# A minibinder's interface with a DUF4411 protein

The target is a DUF4411 family protein from Alphaproteobacteria.

Target sequence: MADIYCIDTSALIAAWYERYKPKRFPKLWDQFDQLVTEGRLVSSALVLAECQKRSPELHEWLLEREAMFLAPDQDVQLRSAHIINTYKGLVMAGKEKFAADPFVIATAEVHGYRVVTEEVGPTSLRKIPGVCNDLQVPWCNLIDLFDTEDWTLG

The binder, 66 residues long, starts as: MTPQEFKELGEELKKGMKEIQKEMGKPIKNPDDFEGIAYLLVLFAVNFEDEGGVEAALRFFRIILN

Backbone model:
């Protein structure tokens, strides 16, 4: 019944640095923290590693919540490899892509989670939403998550 | 891990990737794809502390090539 969310790197970075900065939206980050505590907000361990390289302040917050970041087991590795090979445009179009994306999708597919992403492109096989649609993996953006959880920000 | 440590890990993984490509006879044709996979393997490897990360990442690389 209640969704378990598997959040990608784009959504975490956009929330932390652009759209919902913690100093301006502290209640929202308490709500995210509550989802983590409930086991309802997860991601791939590769997302944590990617944030370490790209986003030191965000990475510090995430380290206190390391349990939300799932190591890719054998099933997730096999599905990630399939996704990488089937949807080459998802990760292979240069250095500006988020390399963890196939693992986010595979983690959600294997465990029945909903991907949370700020990527746009529900018909593009070069974007998370399009790949998720093709694989029939449910997804949403952050606003969709807020609506589903009936969160008010103000 | 520091930016320098990420860079050094990437170079080690690229060396292993080149060896595996030659061993399996399955070169990655597009250089940008090679670099993208190398970066992905770095992220994979950092999940395994100490001595297991490079080996685990290169094992995953064999799965990709297979």
């Amino acid at each position: 019944m209640a969704d378990i969310y598997c959040i990608d790197t784009s959504a975490l970075i956009a929330a932390w640095y652009e759209r919902y900065k913690p100093k301006r939206f502290p209640k929202l980050w308490d709500q995210f923290d509550q989802l983590v505590t409930e086991g309802r907000l997860v991601s791939s361990a590769l997302v944590l590693a990617e944030c370490q390289k790209r986003s030191p302040e965000l990475h510090e917050w995430l380290l206190e919540r390391e349990a939300m970041f799932l190591a890719p087991d054998q099933d997730v590795q096999l599905r990630s490899a399939h996704i990488i090979n089937t949807y080459k445009g998802l990760v292979m179009a240069g250095k500006e892509k988020f390399a963890a994306d196939p693992f986010v999708i595979a983690t959600a597919e294997v465990h029945g989670y909903r991907v949370v992403t700020e990527e746009v492109g529900p018909t593009s096989l070069r974007k998370i939403p399009g790949v998720c649609n093709d694989l029939q993996v449910p997804w949403c953006n952050l606003i969709d998550l807020f609506d589903t959880e009936d969160w008010t920000l103000g | 891990m520091t930016p320098q440590e990420f860079k050094e890990l990437g170079e080690e993984l690229k060396k292993g990737m080149k060896e595996i490509q030659k061993e399996m006879g399955k070169p990655i044709k597009n250089p940008d794809d090679f670099e993208g996979i190398a970066y992905l393997l770095v992220l994979f490897a950092v999940n395994f502390e100490d001595e297991g990360g490079v080996e685990a990442a290169l094992r995953f690389f064999r799965i990709i090539l297979n």

The site is mostly helical. Target A45, L46, A49, A81, I84, V91 and F103 offer nonpolar surface, as do loop residues A71, P72, M92 and A99. Polar target residues include E50, K53, Q77, N85 and K88.

All structures and binding outcomes here are computed predictions, not measured results. Each candidate is compared with the parent sequence, the best design up to that point.

## The contact faces of binder helices 2 and 3

The first candidate combines D33→V and I64→N. Binder D33 rests on target M92, while I64 touches target I84 and makes a backbone hydrogen bond to N85. The pair ranks far lower. No reliable pose emerges, so contacts cannot explain the drop.

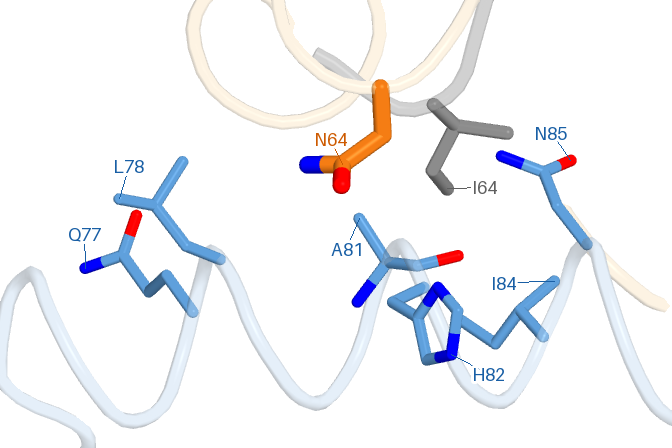
I64→N laid onto the parent's pose, old side chain gray and new orange, with target A81, I84 and N85 in blue. Dashes in these pictures mark polar contacts in a single prediction; a bond that most other predictions lack is treated as absent in the text.

L43→W replaces a leucine lying against target L46, A49, E50 and A99. The calculation strongly disfavors it. Tryptophan reaches target K53 but loses L46, and contacts shift as far away as binder D33 and I64. The ring is probably too bulky to fit without moving the binder.

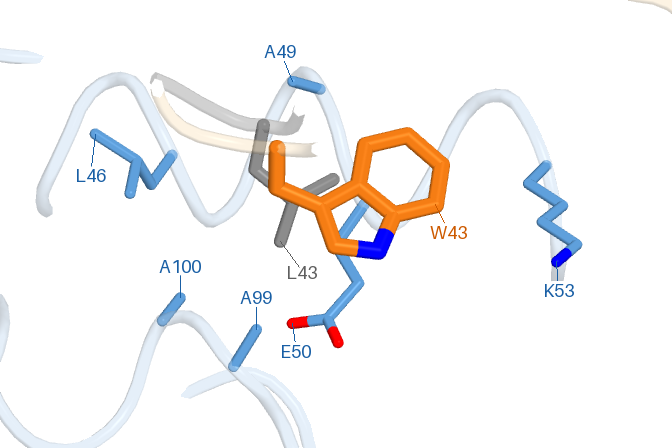
L43→W among target L46, A49, E50, K53 and A99.

I64→S alters the binder residue beside target I84 and N85, and is predicted to bind more weakly. Serine touches only target A81, and the backbone hydrogen bond disappears. A small polar group likely covers this nonpolar patch poorly.

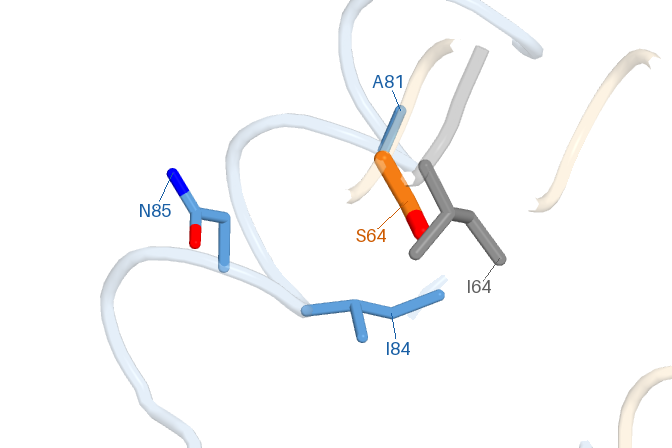
I64→S beside target A81, I84 and N85.

Y39→V comes with N47→D. Binder Y39 hydrogen-bonds to target E50 and touches K53 and A99; binder N47 meets target A45. The pair is predicted to be neutral. V39 retains only target A99, and D47 still meets A45, suggesting that the tyrosine's hydrogen bond is dispensable.

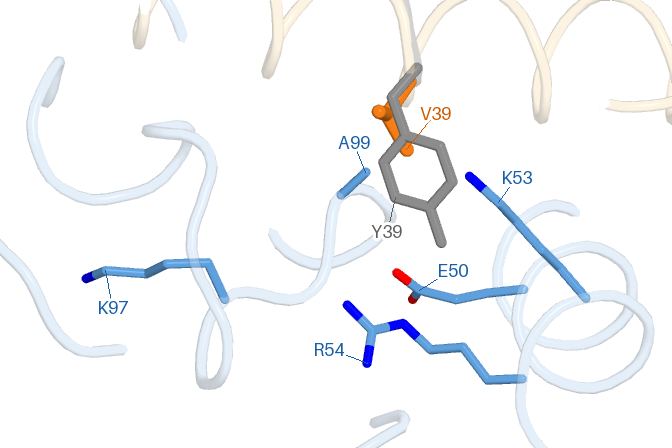
Y39→V with target E50, K53 and A99.

L40→I and I64→L change the branching of two side chains that touch target I84, with binder L40 also meeting target A99 and F103. This candidate ranks higher and becomes the parent sequence. I40 keeps target A99 and F103, while L64 adds target A81 to the existing contacts. Better shape matching is plausible, though neither swap is tested alone.

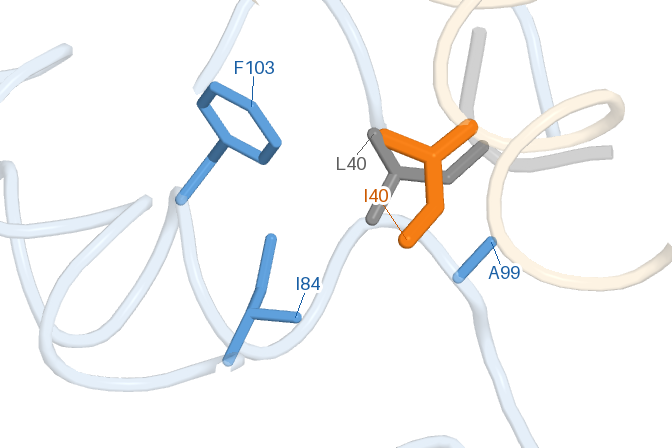
L40→I against target I84, A99 and F103.

D33→N removes the charge from the binder residue on target M92. It comes out behind in the prediction. Asparagine only grazes target K88 and M92, while binder D32 now meets M92. Losing an attraction to the positive lysine might contribute, although no salt bridge is seen in the parent.

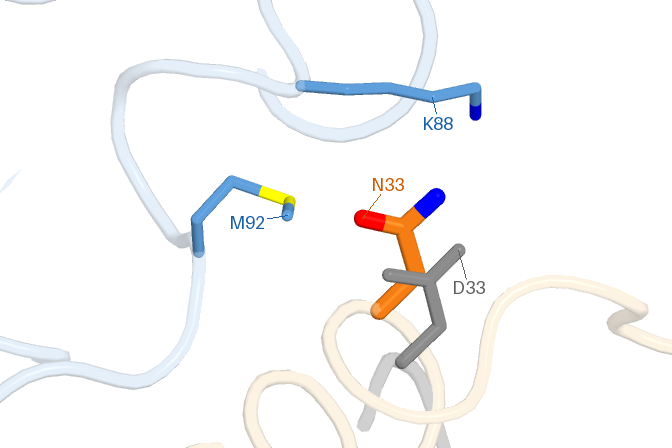
D33→N near target K88 and M92.

F44→A is paired with I63→E. Binder F44 lies against target P72, Q77 and F103, and I63 against target L78. Predicted binding is much weaker. A44 makes no lasting contact, E63 stays on target L78, and binder L43 and V46 lose target A49. Removing the ring and placing a negative charge beside leucine could each be costly.

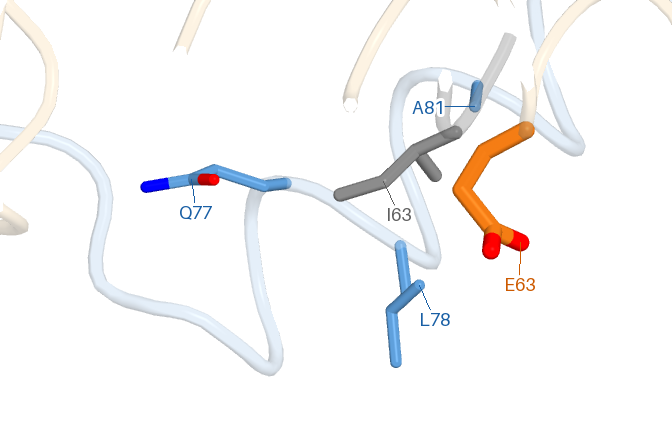
I63→E with target Q77, L78 and A81.

## Binder helix 1 and the flanks of the site

F6→A and L64→H come together. Binder F6 only brushes target Q52 in this parent, whereas L64 covers target A81 and I84. The pair is predicted to be strongly deleterious. A6 has no stable contact, and H64 gains a hydrogen bond to target N85 but loses A81. The new bond apparently cannot offset the lost nonpolar surface at one or both positions.

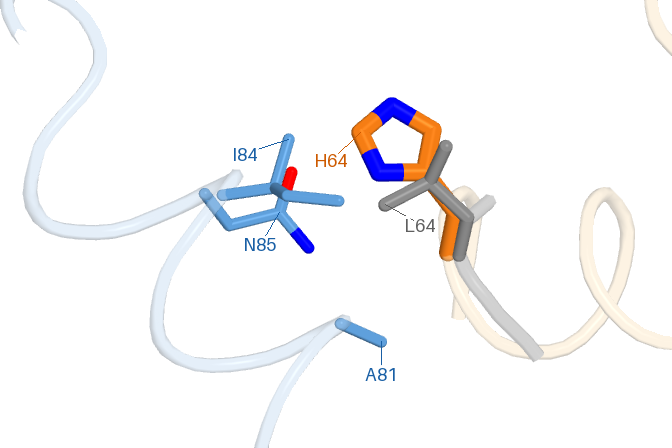
L64→H beside target A81, I84 and N85.

N47→V replaces the amide resting on target A45. The calculation favors it, and it joins the parent sequence. Valine touches target A45, L46 and A71, while binder F48 gains target A71 and Y39 regains its hydrogen bond to target E50. A nonpolar side chain likely suits this patch better than asparagine or aspartate.

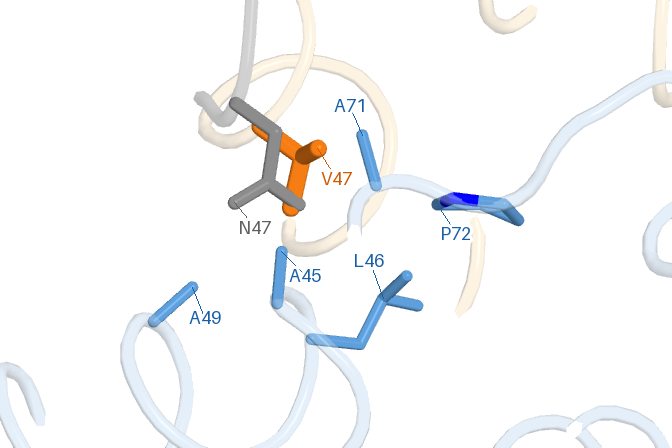
N47→V among target A45, L46 and A71.

F6→Y and F44→Y add hydroxyls to rings that touch target K53 and target Q77 and F103, respectively. The ranking hardly moves. Both rings keep their partners, and Y44 hydrogen-bonds to target Q77. Contacts lost elsewhere, with target A71 and A81, may cancel that gain.

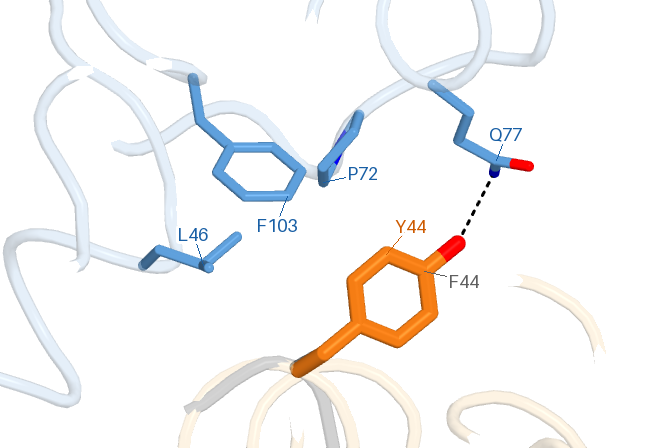
F44→Y with target P72, Q77 and F103.

I63→K changes a side chain now in only faint contact with target Q77, L78 and A81. The swap is predicted to be neutral. Lysine hydrogen-bonds to target Q77, and this loosely packed position probably leaves its charge exposed to water.

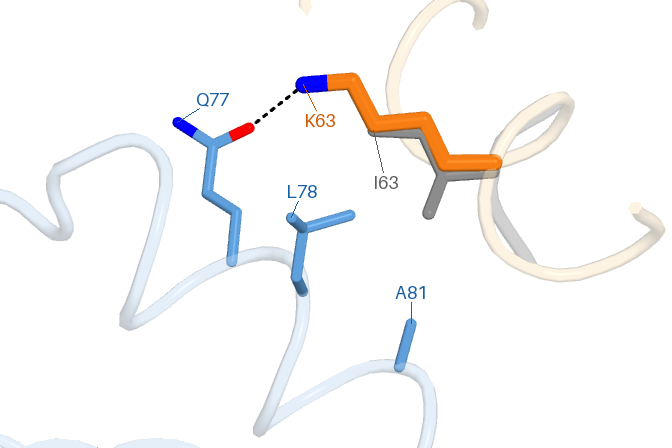
I63→K near target Q77, L78 and A81.

F48→W enlarges the binder ring on target A71 and P72. This candidate ranks lower. Tryptophan keeps the same partners, so the contacts leave the decline unexplained.

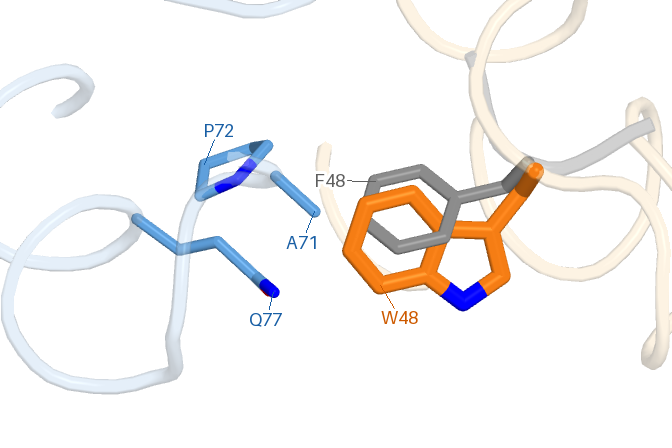
F48→W beside target A71, P72 and Q77.

F6→P and D33→L replace the binder residues on target K53 and M92, respectively. The candidate falls far behind in the prediction. Its placement on the target is uncertain, leaving no contacts to interpret. Proline may disrupt binder helix 1, but its effect cannot be separated from the leucine's.

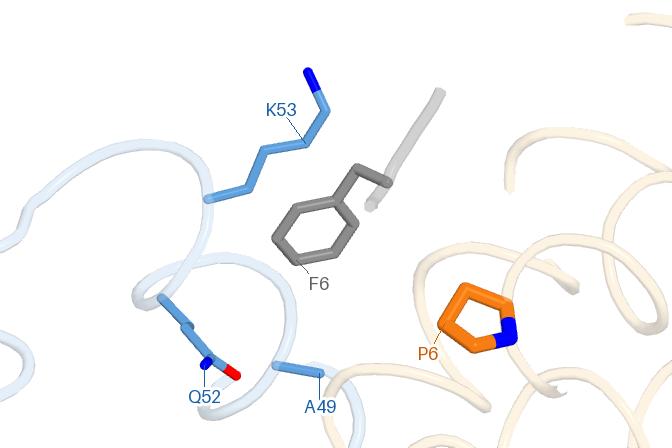
F6→P laid onto the parent's pose, with target A49, Q52 and K53.

F6→W changes the ring on target K53, alongside N30→D at a binder loop position with no persistent target contact. Predicted binding is about the same. W6 spans target Q52 and K53, while D30 remains unengaged. The extra reach over polar side chains seems to add little.

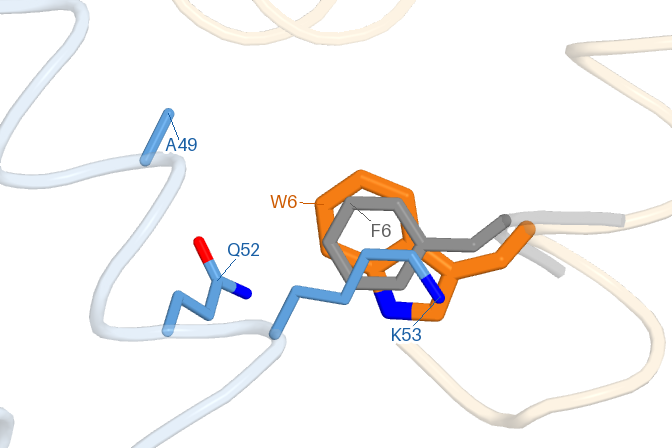
F6→W with target A49, Q52 and K53.

F48→Y adds a hydroxyl to the ring on target A71 and P72. It ranks about level with the parent sequence. Tyrosine hydrogen-bonds to the backbone of target P72 but gives up A71, plausibly an even trade.

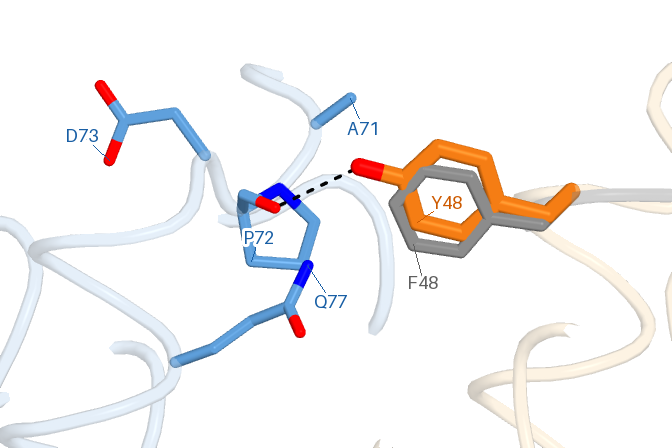
F48→Y beside target A71, P72 and D73.

F6→L puts an aliphatic side chain in place of the ring on target K53. The calculation shows no clear preference. Leucine makes no lasting target contact, and binder Y39 loses its hydrogen bond to target E50, suggesting that neither interaction contributes much.

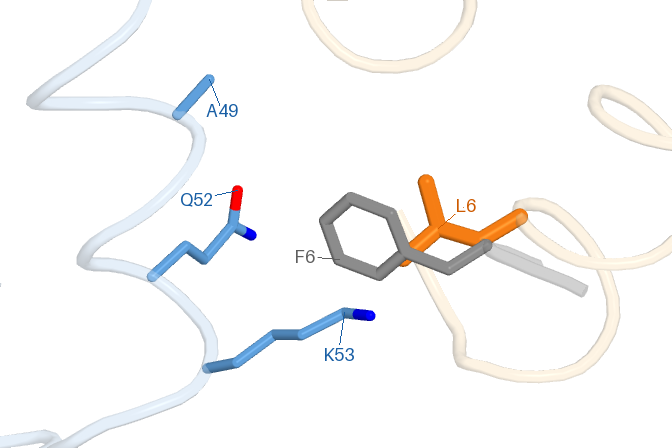
F6→L near target A49, Q52 and K53.

D33→F is combined with Y39→E. Binder D33 touches target M92, while Y39 meets target E50, K53 and A99, hydrogen-bonding to E50. The pair is predicted to bind more tightly, and both swaps are kept. F33 spreads across target I84, K88, V91 and M92, whereas E39 only skims target A93 and A99. Binder D32 also gains a backbone-to-backbone hydrogen bond with target A93. Burial of the new ring is a likely contributor, but no candidate isolates it.

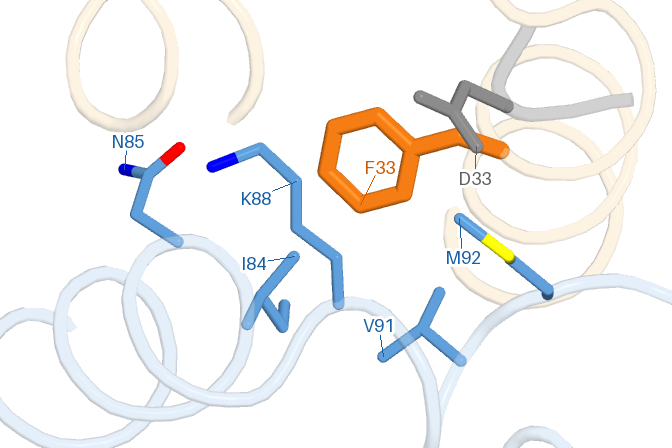
D33→F among target I84, K88, V91 and M92.

## The whole interface

The best design carries D33→F, Y39→E, L40→I, N47→V and I64→L. It ranks far higher than the start, and its interface is predicted with confidence.

Final sequence: MTPQEFKELGEELKKGMKEIQKEMGKPIKNPDFFEGIAEILVLFAVVFEDEGGVEAALRFFRILLN

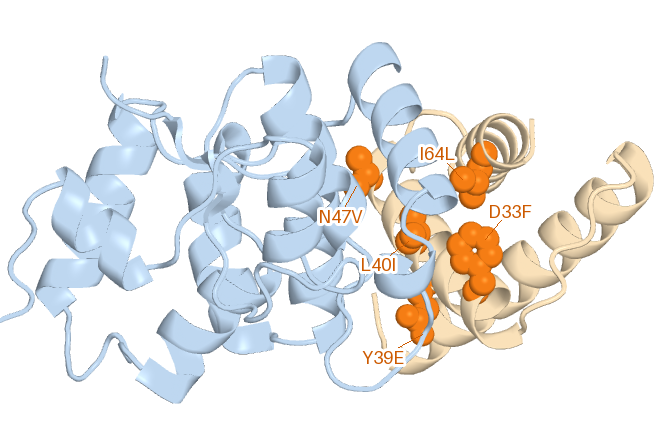
The final complex, target pale blue and binder pale orange, with side chains that differ from the start as orange spheres.

The predictions favor a closely fitted nonpolar face on binder helices 2 and 3. At its center, binder I40, F44 and F60 gather around target F103, and binder L43 lies across target L46, A49 and A99. Around them, the preference is for valine at binder 47 against target A45 and L46, and an aliphatic side chain such as leucine at binder 64 against target A81 and I84. Phenylalanine at binder 33 is favored together with E39, but hydrophobicity alone may not suffice there, since the pairs containing V33 or L33 rank far lower.

Binder positions 6, 39 and 63 tolerate some variety, 44 and 48 accept phenylalanine or tyrosine, and added side-chain hydrogen bonds bring no evident predicted gain. The calculations argue against tryptophan at binder 43 or 48, asparagine at 33 and polar residues at 64. On the evidence of paired swaps only, they also discourage removing the ring at 44 or placing proline in helix 1.